# Interface replacements in a minibinder against a Bacillus GRAM domain protein

The target is a GRAM domain-containing protein from Bacillus.

Target sequence: MGLKEQAMKDFQEKISSTECIQGMITTYYEIQNGVSGLVGIANANSTPVKGILAYTEQQLLFYSEILGNLPISLQIPYYQINKIKETKHVFALFKTFPAIAVFHQEQEIFTTLGNEEEFIRLQAFFEKIKLISTN

Starting binder: GLAALRLLIAQLEQMKRRFSMSPSTIREGRHIIAVAYLNGERGAEVSDETKERLRRELARHGGDTEAAVAAVQ

A model of the two together, with the target as the first chain:
């Protein structure tokens, strides 16, 4: 079962019966403070990690796997989002890439590791979220 | 040492607060930490038999990773 299929199963368990997944995209996510030691246990994960973003009428969803196969996910209702901002972010190994930052209770950083075509698609994904959250 | 084990356990608890994680995911995370700790202490990868003993001890000790590794040593 692929990453998108696993993510869809996770998302369906978390959304309400009246919610629909309106879009999905593959991205890289920077795991932030407090889990760096766990990343070093298994060779299968590097940071930033590959994952799946999705959005519904009400929320942004994220699914990934760390430590080789350990599922993690985020649910970020639109009302909790303070700001969505494009930035240049310094990742591990001092590499800087274009990124999208989502500010809520925490800061979530998404990137395409310098791939321009993928980043255009990531920008378009978040533009749809901005349109939904202003309505 | 035990300080390193406790740090990894604390990091797993931090993940539980930050991300949505199922009980089975948490159990598997504890097992991965326990195996990594024993591998480090012994300087070699532990056997599949030892990995399975760790699963049993984690269950017996209600997920207490420190107690489980002590029971296997």
């Amino acid at each position: 079962m692929g990453l998108k299929e696993q993510a869809m199963k996770d998302f369906q368990e978390k959304i309400s019966s009246t919610e629909c997944i309106q879009g999905m995209i593959t991205t890289y996510y920077e795991i932030q403070n407090g889990v760096s030691g766990l990343v070093g246990i298994a060779n299968a994960n590097s940071t930033p990690v590959k994952g799946i973003l999705a959005y519904t009428e009400q929320q942004l969803l994220f699914y990934s796997e760390i430590l080789g196969n350990l599922p993690i996910s985020l649910q970020i209702p639109y009302y909790q989002i303070n700001k969505i901002k494009e930035t240049k972010h310094v990742f591990a190994l001092f590499k800087t890439f274009p990124a999208i930052a989502v500010f809520h209770q925490e800061q979530e950083i998404f990137t395409t590791l310098g791939n321009e075509e993928e980043f255009i698609r990531l920008q378009a994904f978040f533009e749809k979220i901005k349109l939904i959250s202003t309505n | 040492g035990l300080a390193a084990l406790r740090l990894l356990i604390a990091q797993l608890e931090q993940m539980k607060r930050r991300f949505s994680m199922s009980p089975s995911t948490i159990r598997e995370g504890r097992h991965i930490i326990a195996v990594a700790y024993l591998n480090g202490e012994r300087g070699a990868e532990v056997s599949d038999e030892t990995k399975e003993r760790l699963r049993r001890e984690l269950a017996r000790h209600g997920g207490d990773t420190e107690a489980a590794v002590a029971a296997v040593q």

None of these binders has been made or tested, so all structures and binding effects are predictions.

## Helix 1 and the adjoining loop

The first mutant combines L8K in helix 1 with F19L in the following loop, and its interface is predicted to bind worse than the starting design, our initial reference. Binder L8 normally rests on target G37, L38 and I41, while F19 covers target Y29, I72, S73 and L74. The mutant cannot be placed reliably. A charge against the greasy patch or the missing ring could be responsible.

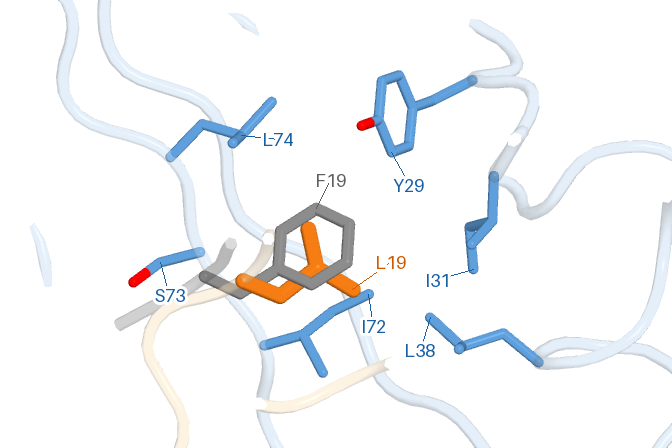
F19L near target Y29, I72 and L74, with the old side chain gray, the new one orange and target residues blue. The close-ups each come from a single predicted structure, whose polar contacts are dashed; the discussion ignores those that don't recur across predictions.

The L12N/F19M mutant shows reduced predicted binding. L12, in helix 1, only grazes target L38, while methionine keeps position 19 hydrophobic but gives up its flat ring. No dependable bound arrangement emerges to show which change matters.

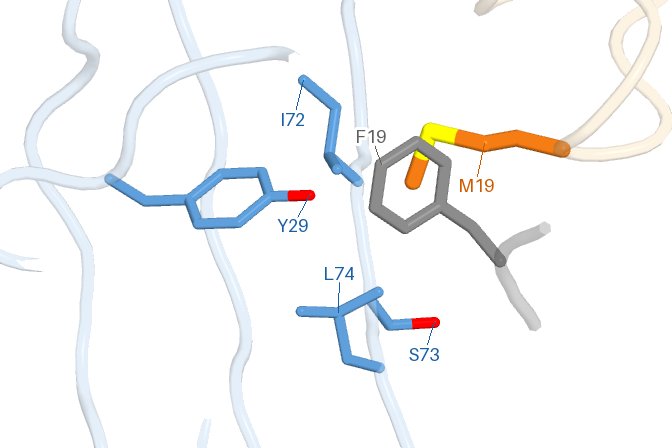
F19M beside target Y29, I72, S73 and L74.

Carrying G1P and S20Y, the binder is predicted to bind far better, and this mutant becomes the reference. Position 1 makes no lasting target contact in either form. In the loop, Y20 keeps serine's backbone-to-backbone hydrogen bond with target S73 and adds packing against target K14. Binder M21 also gains target I72, and binder I32 gains target L70. A ring lying along lysine's carbon chain plausibly helps, though the replacements are not separated.

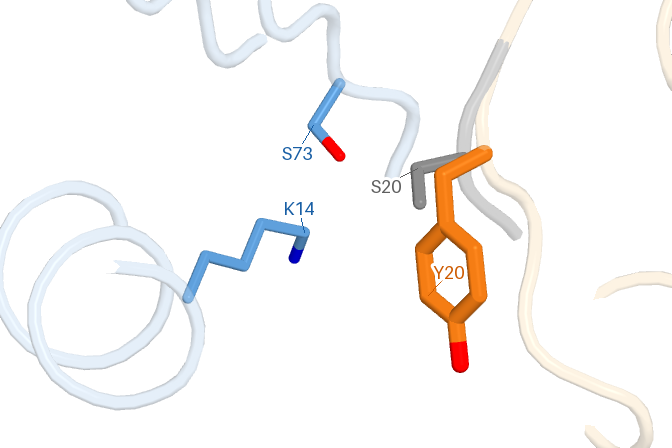
S20Y with target K14 and S73.

Under M15F and Y20F, predicted affinity drops. M15, in helix 1, contacts target V35, I66 and I72, whereas F15 meets target I31 and I66. F20 preserves tyrosine's contacts. A rigid ring may fit position 15 less well than flexible methionine, although the lost hydroxyl at 20 could also count.

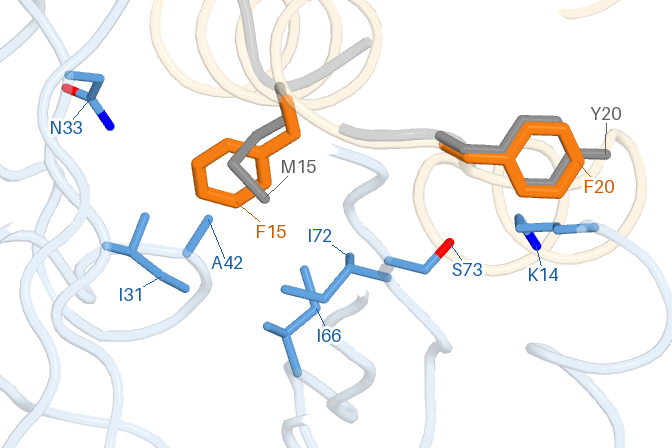
M15F and Y20F among target K14, I31, I66, I72 and S73.

With Q11L and L38Q, the binder's modelled hold loosens sharply. Q11, in helix 1, lies against target G34, V35 and L38 and hydrogen-bonds to the backbone of target G37 and L38. The binder's own L38, in helix 2, has no steady partner on the target. The mutant's position is uncertain, but leucine cannot supply glutamine's side-chain bonds, making Q11L the likelier cause.

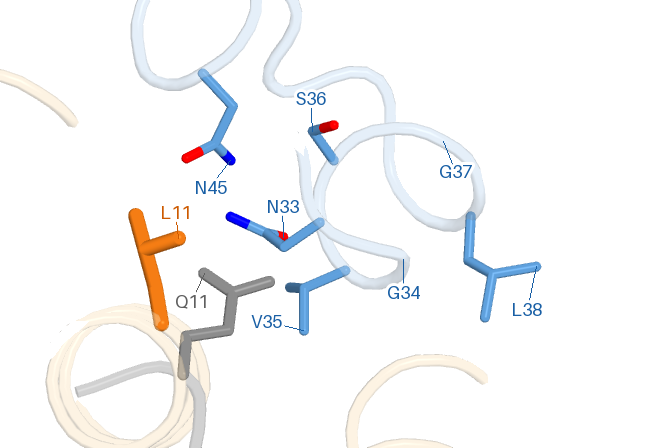
Q11L along target G34, V35, G37 and L38.

## The loop and helix 2

For the F19L/I33T mutant, the interface is predicted to bind far worse. In the reference, F19 meets target Y29, I72 and L74, and I33 in helix 2 meets target L38. Both replacements shrink hydrophobic side chains, which may be why no convincing complex results.

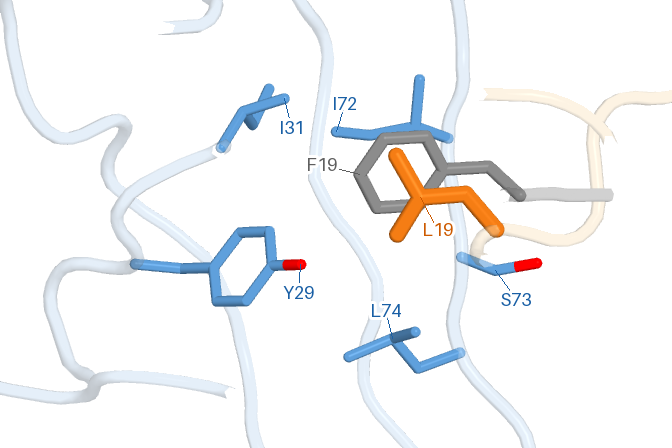
F19L facing target Y29, I31, I72 and L74.

The L12M/Y20M mutant shows weaker computed binding. M12 brushes target L38 and L67, and binder M15 gains target L38. M20 retains target K14 and S73, adds a backbone bond to the latter and reaches target Q75. These added contacts do not explain the decline.

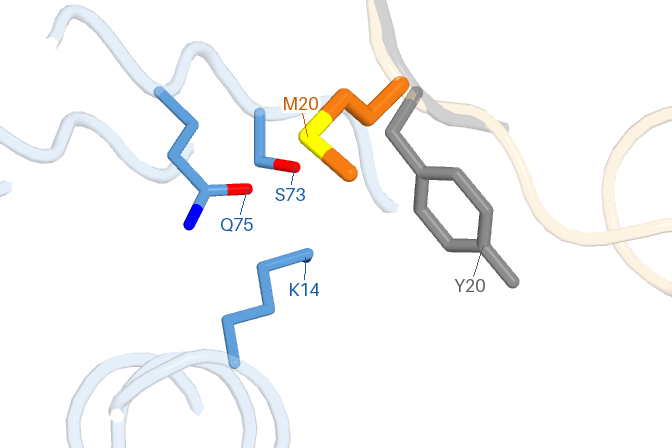
Y20M beside target K14, S73 and Q75.

Carrying F19H and E28D, the binder is expected to bind far worse than the reference. Histidine brings a polar ring to F19's largely hydrophobic site, and aspartate shortens a helix 2 side chain that leans on target L70. Either could hurt, but the new contacts cannot be assigned reliably.

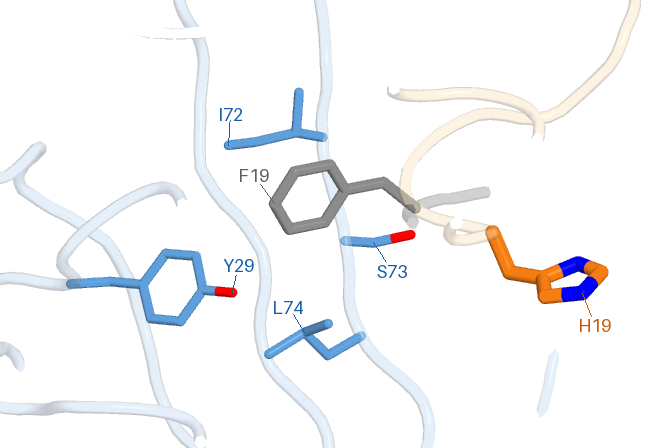
F19H near target Y29, I72, S73 and L74.

Under G29I and T65V, predicted affinity rises greatly, and both replacements join the reference. Binder G29, in helix 2, skims target L67 and L70; isoleucine extends that light contact to target L38 and I66. Position 65, in helix 4, has no lasting target contact before or after.

Nearby, binder M15 gains target L38, binder I32 trades target L70 for I41, and binder R18 moves a hydrogen bond from target Y29 to the backbone of target Q107. I29 may fill a hydrophobic gap and settle its neighbours, though an indirect contribution from V65 remains possible.

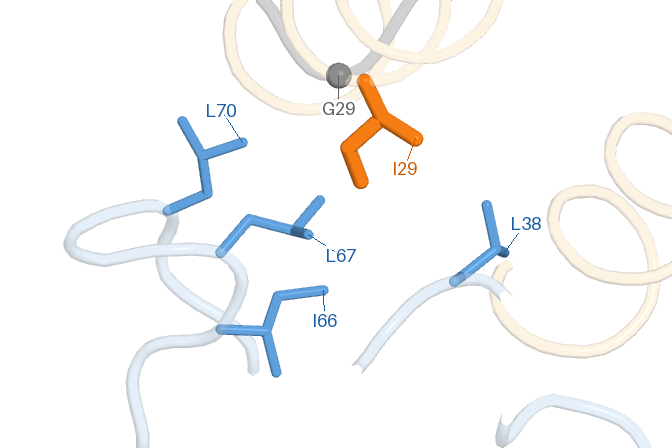
G29I among target L38, I66, L67 and L70.

## The contact face of helix 1 and its neighbours

With L8I and Q14N, the predicted hold is about unchanged, so the reference stays. I8 keeps target G37 and L38 but loses I41, and N14 gives up glutamine's faint contact with target G34 and V35. Binder Q11 lets go of target L38, and binder I32 of target I41. The contacts do not reveal why these losses are tolerated.

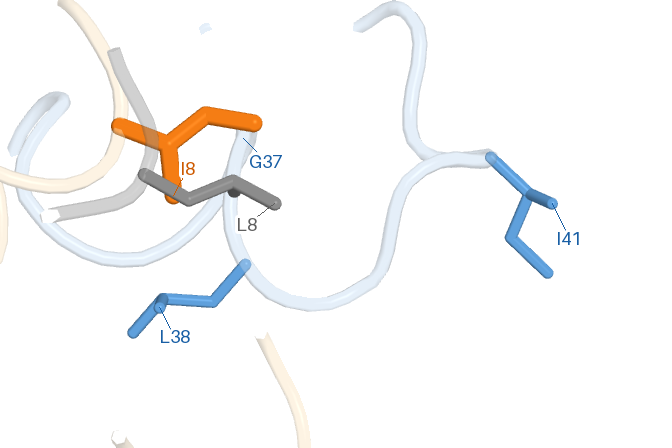
L8I with target G37, L38 and I41.

For the L12I/Q14L mutant, the modelled interface binds worse. L14 sits more firmly on target G34 than glutamine does, but I12 loses the light touch on target L38, and binder I32 leaves target I41. Beta-branched isoleucine may suit this spot in the helix less well than leucine.

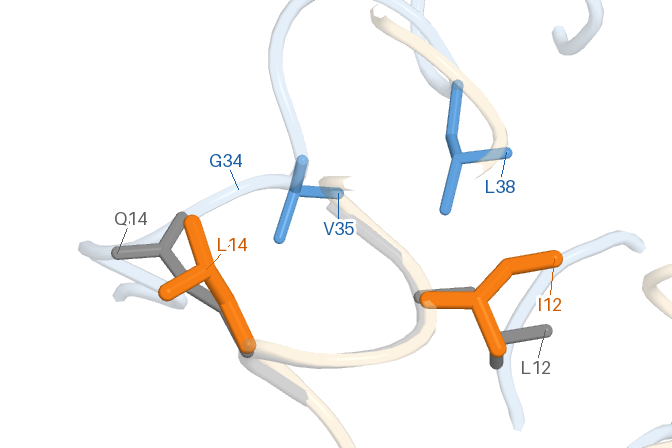
Q14L and L12I near target G34, V35 and L38.

The R18Y/I32L mutant shows greatly reduced predicted binding. R18, at the end of helix 1, contacts target Q32 and E106, bonds to the Q107 backbone and forms a salt bridge with target E108. Binder I32 spans target I41 and L67. Tyrosine cannot replace the charge, a plausible cause, although the mutant has no trustworthy placement to inspect.

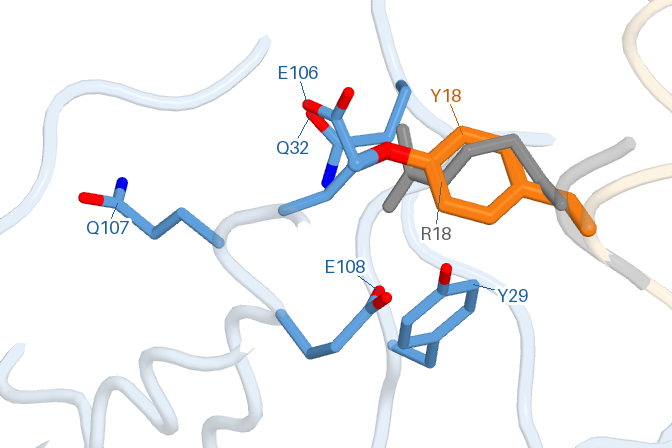
R18Y beside target Q32, E106, Q107 and E108.

Carrying Q11L and F19Y, the binder is predicted to bind worse than the reference. L11 keeps only target G34 and loses glutamine's hydrogen bonds. Y19 gains hydrogen bonds to target Y29 and the Q32 backbone but leaves target I72. Binder L8, M15 and I32 also shed contacts, so the new bonds apparently fail to cover the losses.

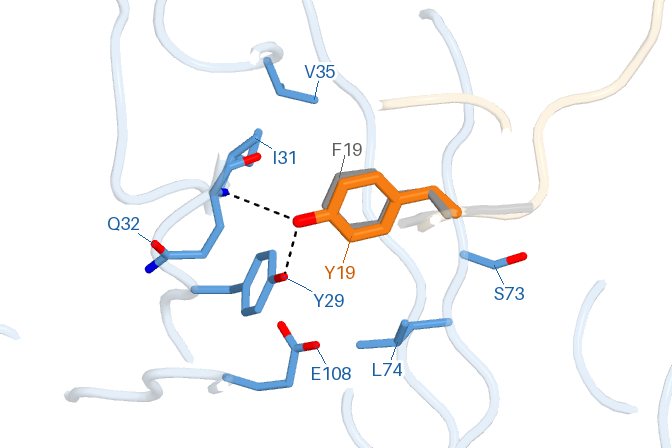
F19Y among target Y29, Q32 and L74.

Under M15L and R18Q, computed affinity falls steeply. Leucine branches where methionine fits among target V35, L38 and I66, and glutamine lacks the charge to pair with target E108. With no settled binding geometry, both remain suspects.

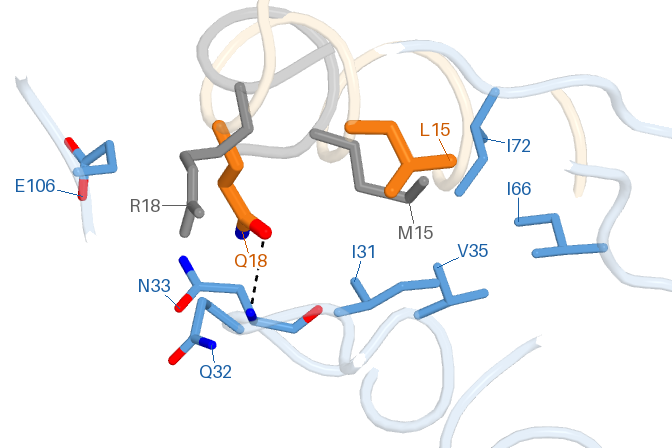
R18Q and M15L near target Q32, V35, I66 and E106.

## Around the loop and the target's strands

With R18I and F19M, the expected hold becomes much looser, and the complex cannot be modelled with confidence. The binder probably suffers from losing both its salt bridge to target E108 and its ring against target Y29, I72 and L74.

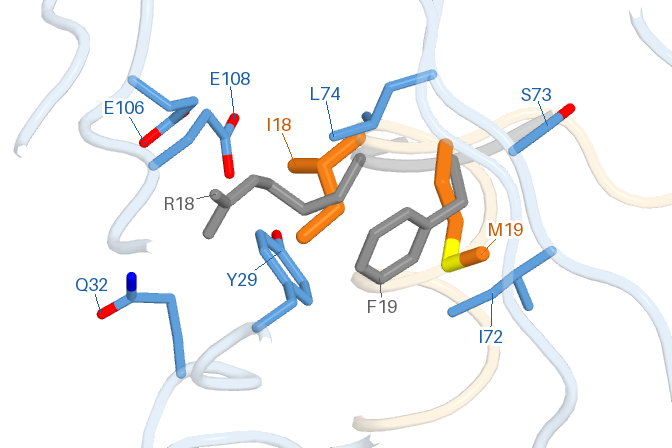
F19M and R18I, laid onto the reference pose, near target Y29, I72, L74 and E108.

For the F19I/I29L mutant, the interface is predicted to bind worse. I19 keeps phenylalanine's partners, L29 rests more firmly on target I66 and L70, and binder T25 gains a bond to the target P71 backbone. However, binder Q11, M15 and Y20 lose packing against target L38, I66 and K14, respectively. The local fit may come at the expense of the wider interface.

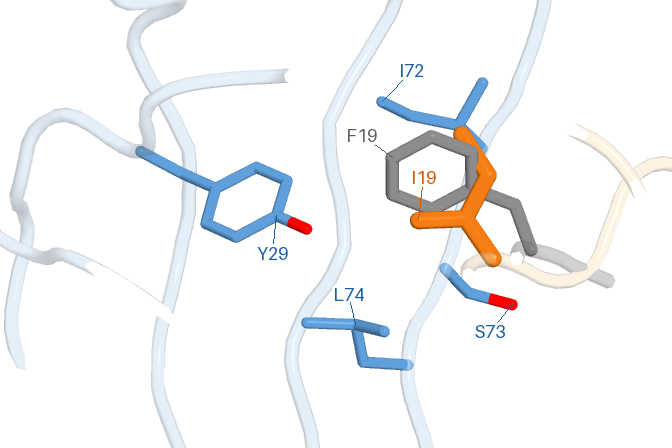
F19I against target Y29, I72, S73 and L74.

The L2K/Y20D mutant shows reduced modelled binding. Position 2, in helix 1, has no steady target contact either way. D20 keeps the backbone pairing with target S73, adds another bond to it, and replaces ring packing against target K14 with a salt bridge. An exposed charge pair competes with water and may be worth less than the ring, though L2K cannot be excluded.

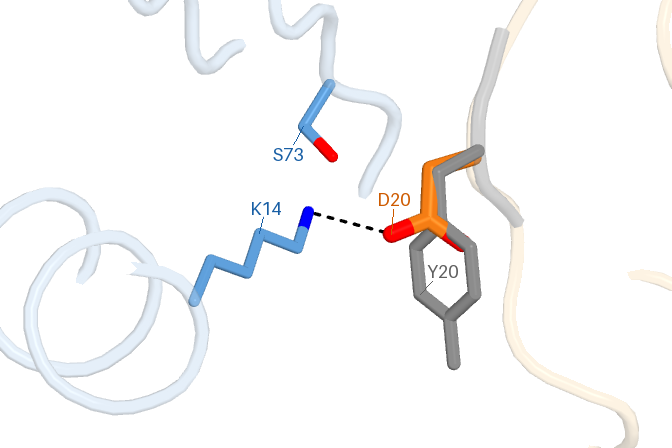
Y20D with target K14 and S73.

Carrying Q11L and Y20R, the binder is predicted to bind far worse than the reference. L11 touches target G34 and L38 but loses the bonds to the target backbone. R20 keeps tyrosine's partners and adds bonds to target S73 and Q75, yet brings positive charge near target K14. Binder I29 gains packing while L8 and I32 lose some. Lost bonds at 11 and charge repulsion may add up.

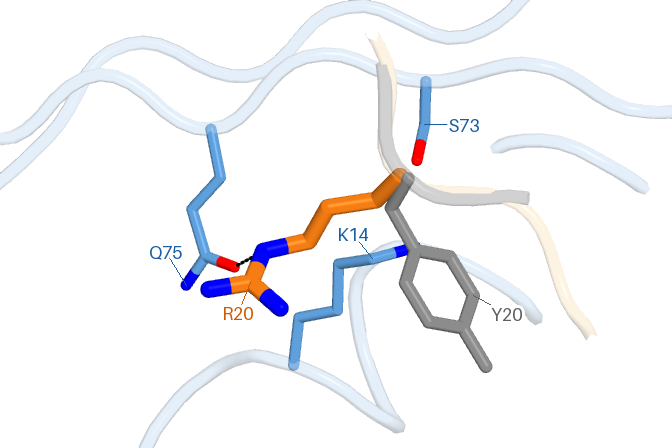
Y20R beside target K14, S73 and Q75.

Under R18P and Y20L, predicted affinity drops sharply. Proline removes the salt bridge to target E108 and may distort the end of helix 1, while leucine removes the ring beside target K14. No reliable bound structure is available to check either explanation.

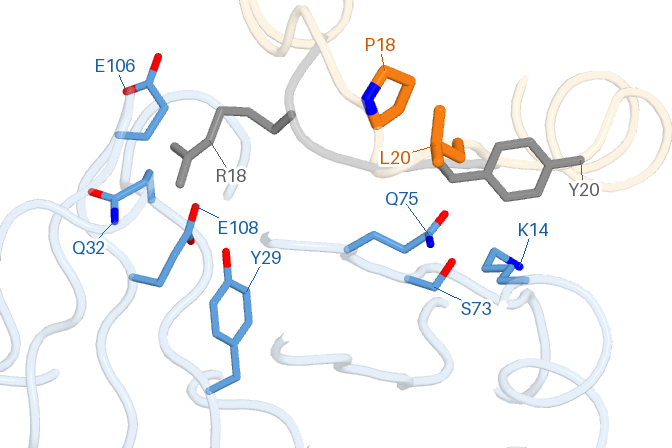
R18P and Y20L, laid onto the reference pose, near target K14, S73, E106 and E108.

## The interface as a whole

The best design carries G1P, S20Y, G29I and T65V and is predicted to bind far better than the start, with a confidently modelled interface.

Final binder: PLAALRLLIAQLEQMKRRFYMSPSTIREIRHIIAVAYLNGERGAEVSDETKERLRRELARHGGDVEAAVAAVQ

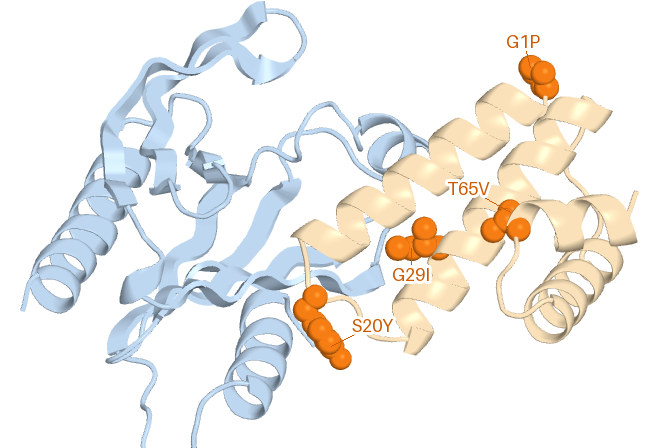
The final complex, with the target pale blue, the binder pale orange and side chains that differ from the start as orange spheres.

The predictions favor a hydrophobic binder face, built from L8, M15, I32, I33 and A36, over target V35, L38, I41, I66 and L67, with binder I29 in light contact. Binder M21, T25 and E28 extend that coverage to target I72 and L70. In the loop, they favor phenylalanine at 19 against target Y29, I72 and L74, and tyrosine at 20 against target K14, its backbone paired with target S73. The preferred polar anchors are glutamine at 11, bonding to the target backbone, and arginine at 18, pairing with target E108.

Because replacements come in pairs, these individual preferences are inferences. The most consistent predictions argue against leucine at 11, uncharged residues at 18, smaller or more polar side chains at 19, and giving up tyrosine at 20, even for extra hydrogen bonds or a salt bridge.